# Reading an antibody interface on Pandoraea acylphosphatase

The target was acylphosphatase from Pandoraea: MKSLSSSSPLETVAVRLRGKITGVGYRQAAVREGHLIGVRGWVQALPEGDILAVVQGTPDQVDKMLEWMRHGPPGARVTDFESEIEYTNRRFDRFEQL

The starting binder was an antibody Fv: VH: QVQLQESGPGLVKPSETLSLTCTVSGFPMENLNIHWVRQAPGKGLEWLGVITYEGVTAYNTPFTSRLTISVDTSKNQFSLKLSSVTAADTAVYYCARSFIGSFDHWGQGTLVTVSS VL: EIVLTQSPDFQSVTPKEKVTITCRASQSVGTNLHWYQQKPDQSPKLLIKHASTLASGIPSRFSGSGSGTDFTLTINSLEAEDAATYYCQQSYSRLITFGQGTKLEIK

Predicted structure:
Amino acid sequence: MKSLSSSSPLETVAVRLRGKITGVGYRQAAVREGHLIGVRGWVQALPEGDILAVVQGTPDQVDKMLEWMRHGPPGARVTDFESEIEYTNRRFDRFEQL
Amino acid sequence: QVQLQESGPGLVKPSETLSLTCTVSGFPMENLNIHWVRQAPGKGLEWLGVITYEGVTAYNTPFTSRLTISVDTSKNQFSLKLSSVTAADTAVYYCARSFIGSFDHWGQGTLVTVSS
Amino acid sequence: EIVLTQSPDFQSVTPKEKVTITCRASQSVGTNLHWYQQKPDQSPKLLIKHASTLASGIPSRFSGSGSGTDFTLTINSLEAEDAATYYCQQSYSRLITFGQGTKLEIK
């Protein structure tokens, strides 16, 4: 029995990452890239210096955004990258820096 | 400082509904996912389902017809109801908090025995 | 459903030895694989998150490695208090699964 294709095409993924990501404009670059790919959600710095994000889009959009986030803008060095499916009914309207 | 505590009756008769509560304190509400996991005596861990503070649920496939997980945000309480229980539902029941996929805080667990 | 198969199911070990436990996933879970320790009559305790990150308060003799489908938990220089059952868990899918467990006993 194949999956119901009419279930929501949107996927929401939570991301936590760390590394050399402060002072390189990571969050600003992520917002620009998110807009280019067409994902929704947000990106935020945690008090301990990690970056937390939520990325919502089609599976292809989410895959592209997460792959970009593994590398970040020039000057960034992402040393840890963790993600999981986010349980949510929320639909995001934009991709913003928090 | 995060604390989770399960409570409920330790004995339930076959065919009745098992009802448990998880009371949670010491963490921010906006990132709260509470999972229920059980462990039959001498057996491994079995995931039952999850609820977010906003009330979004996901249930393990074998339990979709019998399991209801709910939240009362005014009391920081999460509830589990499992209907039509049999002896196979005898287990220690845990509630646990997840953060980015891992279960970093667990309650102490409560044994529920299904017996006539 | 993503099935996690641990190996071995049971191992009797001598203190100070290096112990290796494996977890194999039926499909790739990336690095969304976590390890727990459970001592008799206690709740599970998180040891390793996201394949290789040591959880807070966990001794450095514990380590994890792997990605995709094959993961390893290693205990360097086993101590008596490490006698317990160990579980892997994946969070790649909305439907969470655990491995069947690996019981370690001290000789």

The site took in target strand residues A14, V15, R16, L52 and E82 through I85, loop residues Y87, T88 and N89, and helix residues D63 and R70. At the start, CDR-H2 and CDR-L3 gathered around Y87, CDR-H3 lay against E82 and E84, and CDR-L2 also reached E82.

Binder residues are marked HC for the heavy chain or LC for the light chain, and unmarked residues belong to the target. Numbering runs sequentially along each chain and follows no antibody scheme. All structures and binding outcomes here were computed from models, and none was measured. Each variant was built on and compared with the baseline, meaning the best design up to that point.

## CDR-H2 and the Y87 loop

The replacement HC T52→E changed a threonine that rested against Y87. Its predicted consequence was weakened binding. The variant could not be placed reliably on the target, so its contacts were unknown. A longer, charged side chain may have been a poor fit beside the aromatic ring.

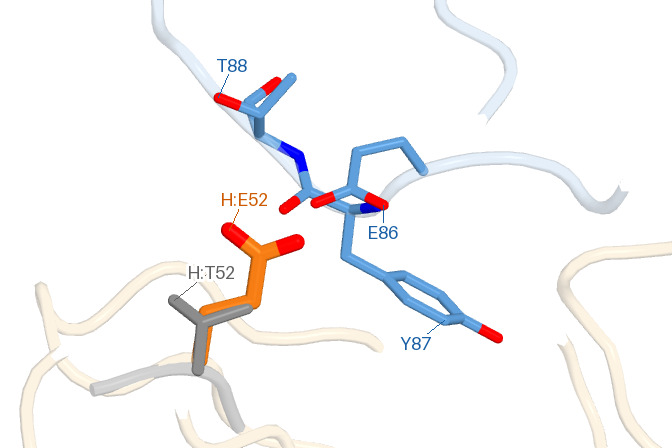
HC T52→E, overlaid on the baseline pose near E86, Y87 and T88, with the old side chain gray, the new one orange and target residues blue. Dashes in these pictures mark polar contacts in a single prediction; the discussion ignores those that don't recur across predictions.

HC V50→L lengthened another side chain that lay against Y87. Taken on its own, it appeared to disfavor binding in the model, and again no dependable pose emerged. Leucine is hydrophobic like valine, so size or shape was the likelier difficulty.

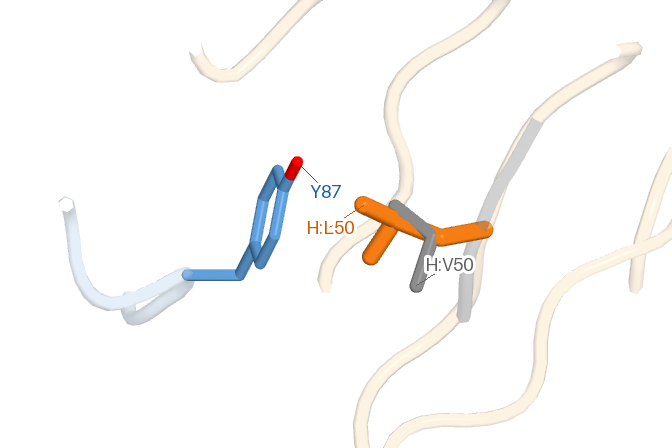
HC V50→L, overlaid on the baseline pose beside Y87.

HC V50→P exchanged the same valine next to Y87 for a cyclic residue. Predicted binding was on par with that of the baseline, which kept its valine. Proline still met Y87, suggesting that a different compact, nonpolar side chain could fill the same space.

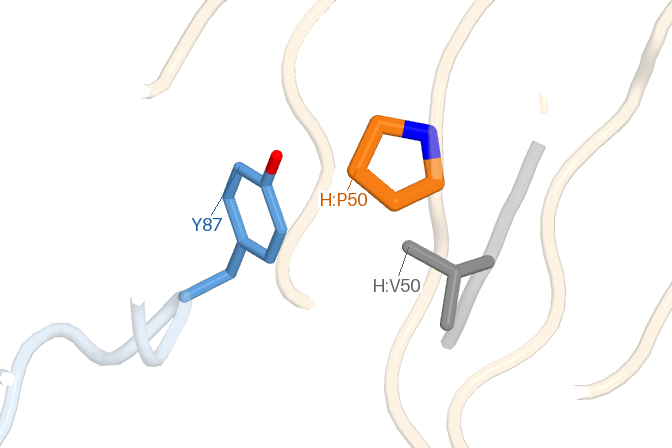
HC V50→P beside Y87.

## The CDR3 loops along the target strands

HC F99→Y added a hydroxyl to a CDR-H3 ring that only grazed E84. The computed consequence was strengthened binding, and this variant became the baseline. The tyrosine had no consistent target contact, and neighboring HC I100 stopped packing against E82. The contacts therefore did not explain the gain.

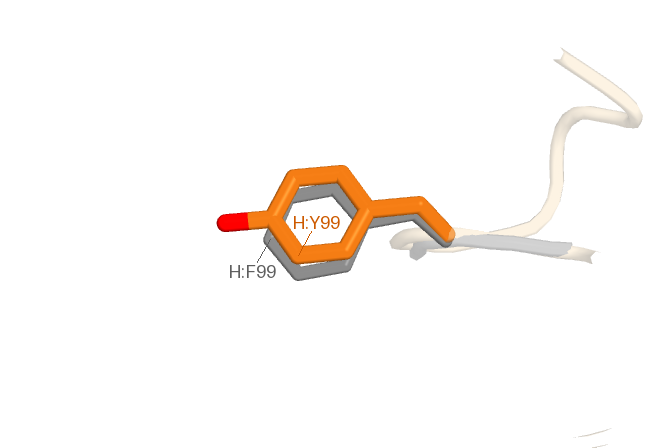
HC F99→Y, with the earlier binder overlaid on the new pose and no target residue near enough to draw.

In CDR-L3, LC R94→D replaced an arginine that leaned on I85 and made a backbone hydrogen bond to Y87. By itself, the replacement appeared to disfavor modelled binding, so arginine stayed. The variant's pose was uncertain. Aspartate reverses the charge and lacks arginine's long aliphatic stem, so it may have lost the packing against I85 while adding negative charge near an already acidic stretch.

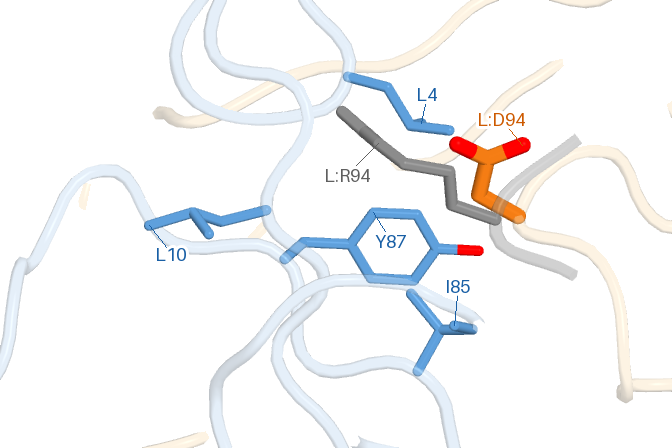
LC R94→D with target L4, L10, I85 and Y87.

HC I100→W put a large aromatic ring where isoleucine had been touching E84. Predicted binding was far better than that of the baseline, and the tryptophan was carried forward. It spread across A14, V15, R16, L52, E82, S83 and E84, with a backbone hydrogen bond to E84.

The surroundings changed too. HC Y99 now hydrogen-bonded to R16, LC T31 did so to R70, and LC H50 packed against E82, although HC V56 lost touch with T88. The likely explanation was that the broad ring covered a strand surface that isoleucine could not span. Such a surface need not be wholly hydrophobic, because the carbon stems of arginine and glutamate can also support a ring.

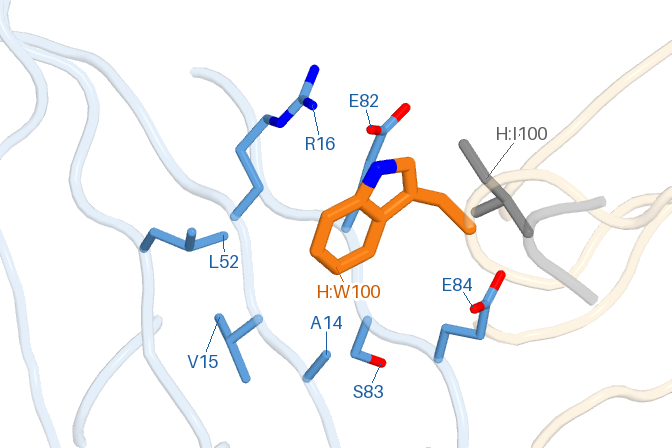
HC I100→W among A14, V15, R16, L52, E82, S83 and E84.

HC W100→F placed a smaller aromatic group on that same strand patch. The predicted consequence was preserved binding, and tryptophan remained in the baseline. Phenylalanine reached the same residues and kept the backbone bond to E84, while LC R94 lost its contact with I85. An aromatic face thus seemed to matter more than any feature peculiar to tryptophan.

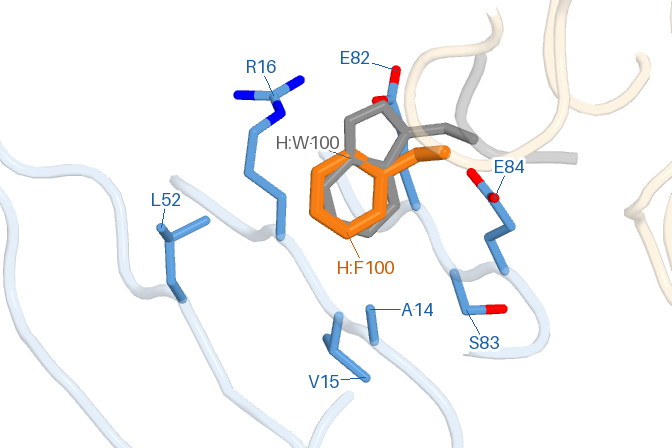
HC W100→F among A14, V15, R16, L52, E82, S83 and E84.

The next variant combined HC S98→N, at a serine that just brushed E84, with HC W100→V, at the ring covering the strands. Taken together, they appeared to disfavor binding strongly in the model, and neither was kept.

The asparagine found no lasting partner, and the valine only skimmed S83 and E84. HC Y99 lost its bond to R16 and LC H50 its packing against E82, though HC V56 regained T88. Removing the ring was a plausible cause, given the other results at HC position 100, but its effect could not be separated from that of the asparagine.

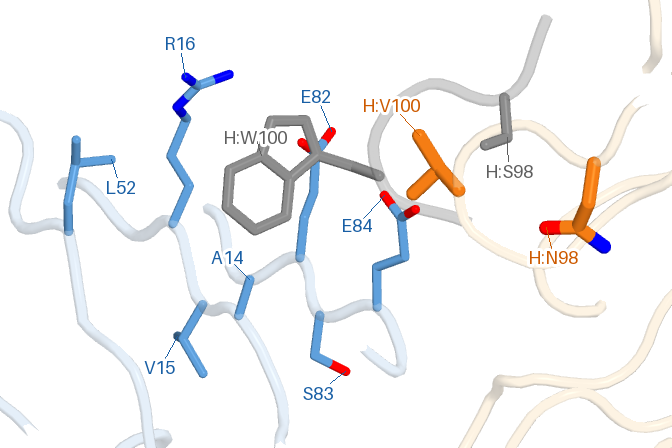
HC S98→N and HC W100→V with A14, V15, R16, L52, E82, S83 and E84.

## The CDR-H2 valines beside Y87

HC V50→Y and HC V56→Q together replaced two valines that sat against Y87. Predicted binding was far worse than that of the baseline, so both valines stayed. No trustworthy pose was available to inspect. Tyrosine may have crowded Y87, in keeping with the earlier leucine result, and glutamine may have given up a nonpolar contact, but either or both could have been responsible.

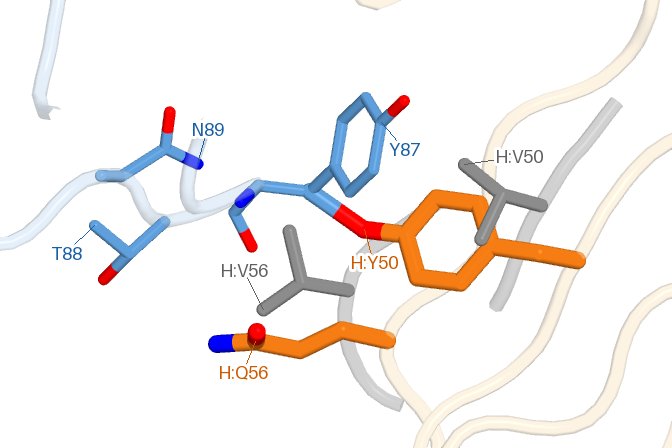
HC V50→Y and HC V56→Q near Y87, T88 and N89.

## The light chain between helix and strand

LC Y92→K replaced a CDR-L3 tyrosine that both packed against D63 and hydrogen-bonded to it. The modelled consequence was strengthened binding, making this the new baseline. Lysine formed a salt bridge with D63. A flexible, positively charged side chain probably suited this carboxylate better than a neutral ring had.

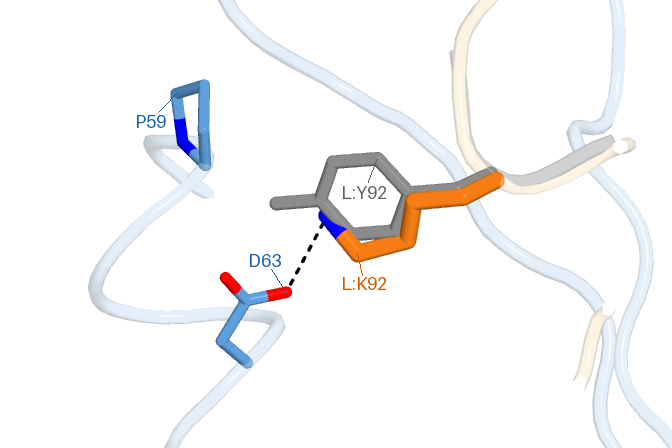
LC Y92→K near P59 and D63.

In CDR-L1, LC N32→G removed a side chain that hydrogen-bonded to S83. Taken alone, it appeared neutral for predicted binding, and asparagine was retained. Glycine made no persistent contact with the target. The lost bond may have been worth little overall, as can happen when water serves both partners about equally well.

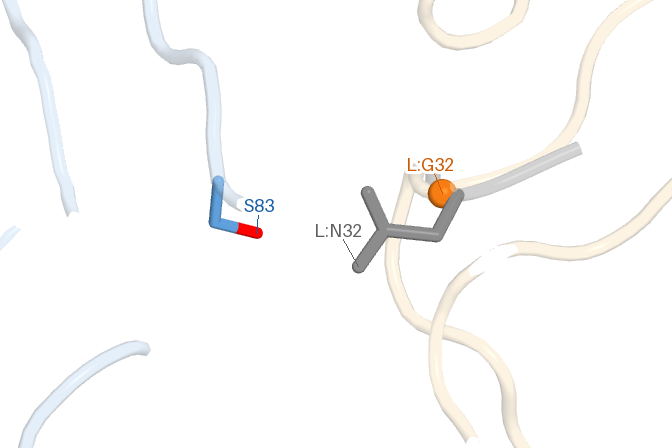
LC N32→G beside S83.

LC G30→S and LC H50→N came as a pair. The glycine had scarcely reached R70, and the histidine had rested against E82. Computed binding was better than that of the baseline, and both replacements were carried forward.

Serine hydrogen-bonded to R70 and asparagine to E82, while a bond from HC N33 to E84 disappeared. Small polar groups plausibly suited these charged target residues, although the comparison did not show how the gain was divided between them.

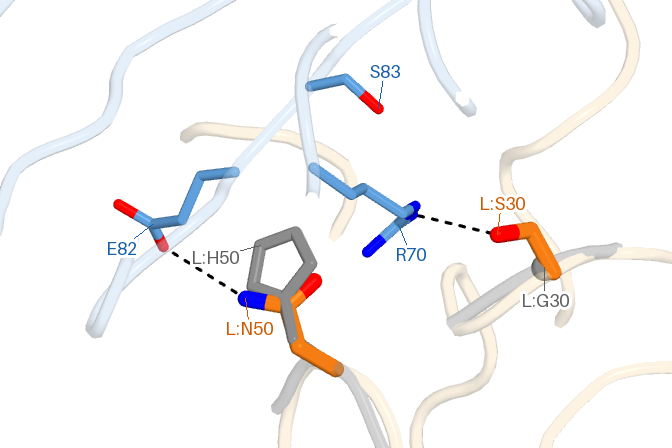
LC G30→S and LC H50→N with R70, E82 and S83.

## The heavy chain from S83 to Y87

HC T52→M was paired with HC G101→S. In this baseline the threonine made only glancing contact with Y87, and the glycine formed a backbone hydrogen bond to E84. The predicted consequence of the pair was weakened binding, and the baseline stood.

Methionine packed against Y87, serine kept the E84 bond and added one to the backbone of S83, and HC W100 picked up packing against E84. These added contacts did not account for the decline. Fitting a longer side chain at HC position 52, or giving up glycine's backbone freedom, may have carried a cost that contacts alone would not reveal.

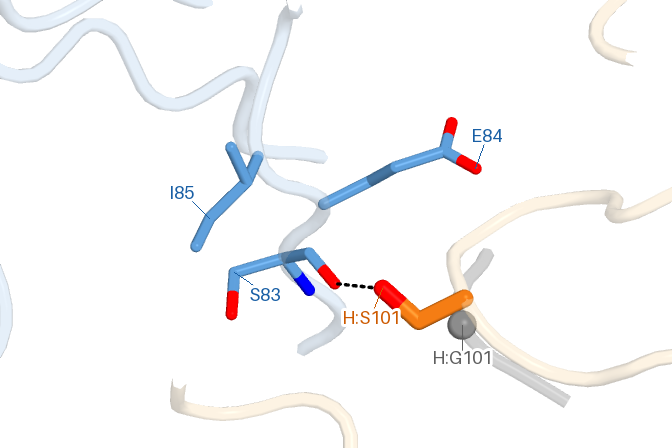
HC G101→S beside S83, E84 and I85.

## CDR-L1 and the helix at R70

LC T31→Q lengthened a residue that hydrogen-bonded to R70. On its own, it appeared to leave modelled binding about the same, and it was not adopted. Glutamine kept a hydrogen bond to R70 and also lay against it. Elsewhere, LC K49 gained a salt bridge to E82 and HC G101 lost its backbone bond to E84, so gains and losses may have cancelled.

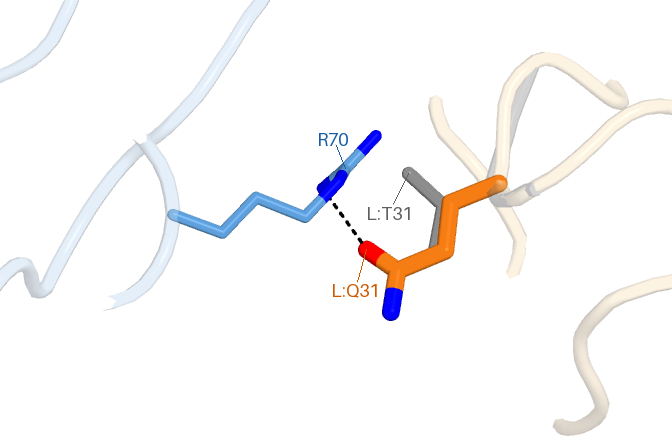
LC T31→Q beside R70.

LC T31→E put a negative charge in place of the same hydrogen-bonding partner of R70. Predicted binding was on par with that of the baseline, so threonine stayed. Glutamate packed against R70 and formed a salt bridge with it. The attraction may only have repaid the cost of drawing the charged groups away from water.

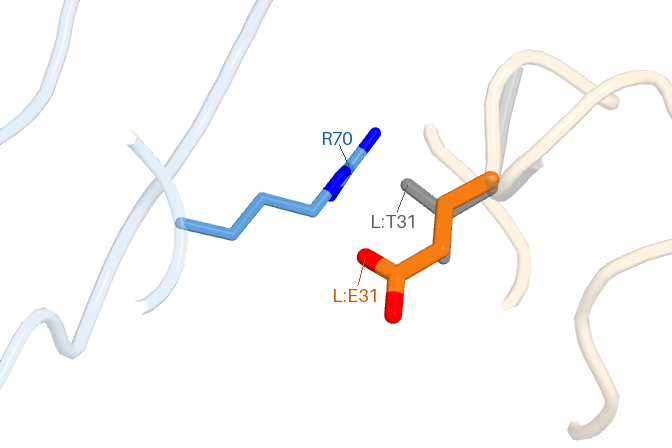
LC T31→E beside R70.

LC S30→D placed an acid at the neighboring position, where serine also hydrogen-bonded to R70. The computed consequence was preserved binding, with no change of baseline. Aspartate made a salt bridge to R70 but sat near the like charge of D63, and the HC G101 backbone bond to E84 was lost. Those costs could have offset the new pairing.

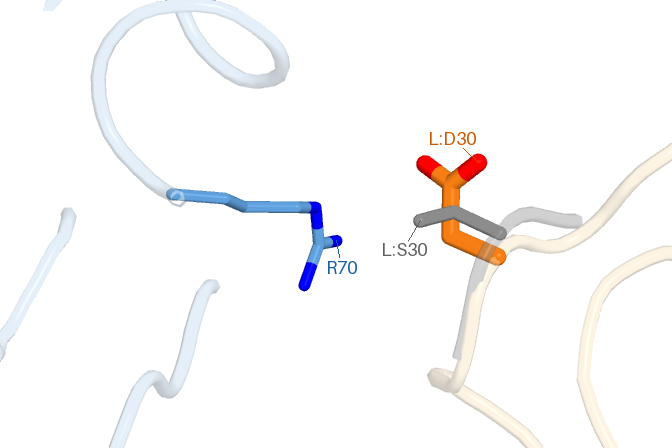
LC S30→D beside R70.

LC S30→F traded that serine's hydroxyl, and its bond to R70, for an aromatic ring. In isolation, the replacement appeared neutral for predicted binding, and serine was kept. Phenylalanine lay against D63 and R70. Packing apparently substituted for the hydrogen bond, suggesting that this position tolerated quite different chemistries.

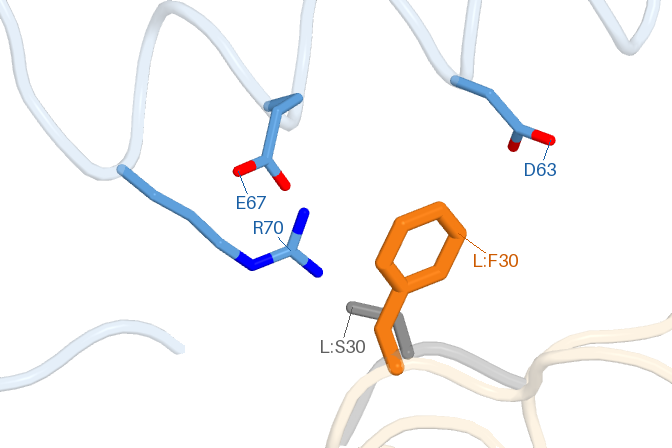
LC S30→F near D63, E67 and R70.

LC S30→R was combined with HC V50→Y, changing both the serine bonded to R70 and the valine nestled against Y87. Predicted binding was far worse than that of the baseline, and neither replacement was retained.

Arginine formed salt bridges with E11 and D63 and touched L66, while the tyrosine hardly met Y87. HC A58 lost its contact with Y87, HC S98 its bond to E84, and LC K92 its salt bridge to D63. New contacts joined HC W100 to E84, LC T31 to R70 and LC K49 to E82. The tyrosine may have disturbed the fit around Y87, and the arginine may have competed with LC K92 for D63, but neither was tested alone.

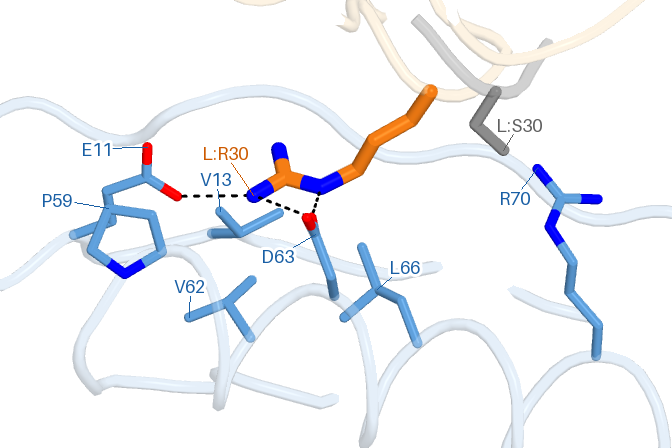
LC S30→R among E11, V13, P59, V62, D63, L66 and R70.

## The interface as a whole

The best design carried HC F99→Y, HC I100→W, LC G30→S, LC H50→N and LC Y92→K. It was predicted to bind far better than the start, and its interface was modelled with confidence.

Its sequence was: VH: QVQLQESGPGLVKPSETLSLTCTVSGFPMENLNIHWVRQAPGKGLEWLGVITYEGVTAYNTPFTSRLTISVDTSKNQFSLKLSSVTAADTAVYYCARSYWGSFDHWGQGTLVTVSS VL: EIVLTQSPDFQSVTPKEKVTITCRASQSVSTNLHWYQQKPDQSPKLLIKNASTLASGIPSRFSGSGSGTDFTLTINSLEAEDAATYYCQQSKSRLITFGQGTKLEIK

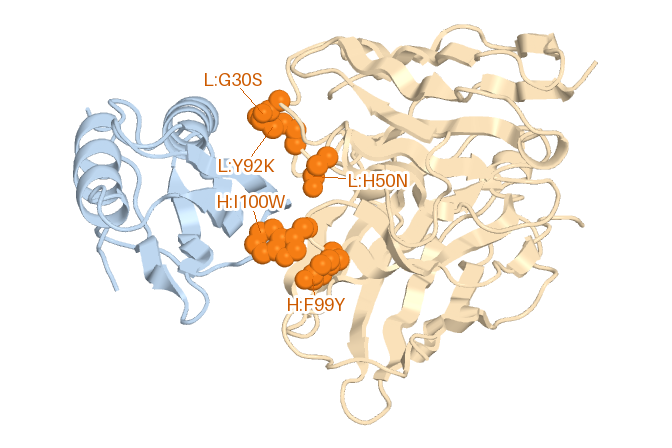
The whole final complex, with the target pale blue, the binder pale orange and side chains that differ from the start as orange spheres.

Above all, the predictions favored an aromatic residue at HC position 100, either tryptophan or phenylalanine, covering the strand patch of A14, V15, R16, L52, E82 and S83. Around it, HC Y99 hydrogen-bonded to R16, while HC S98 and the backbone at HC W100 and HC G101 held E84. At Y87 they favored compact, nonpolar packing, supplied by HC V50, HC V56 and HC A58, together with the long side chain of LC R94.

On the light chain, the predictions favored lysine at LC position 92 opposite D63 and, as a pair, the small polar LC S30 and LC N50 facing R70 and E82. LC positions 30, 31 and 32 accepted other single replacements without further gain, even when these added a salt bridge to R70.

The changes to avoid, by these predictions, were larger side chains at HC position 50 and acids at HC position 52 or LC position 94. Paired replacements that removed the ring at HC position 100, or enlarged both HC T52 and HC G101, also fared poorly. Extra contacts alone were no assurance of better predicted binding.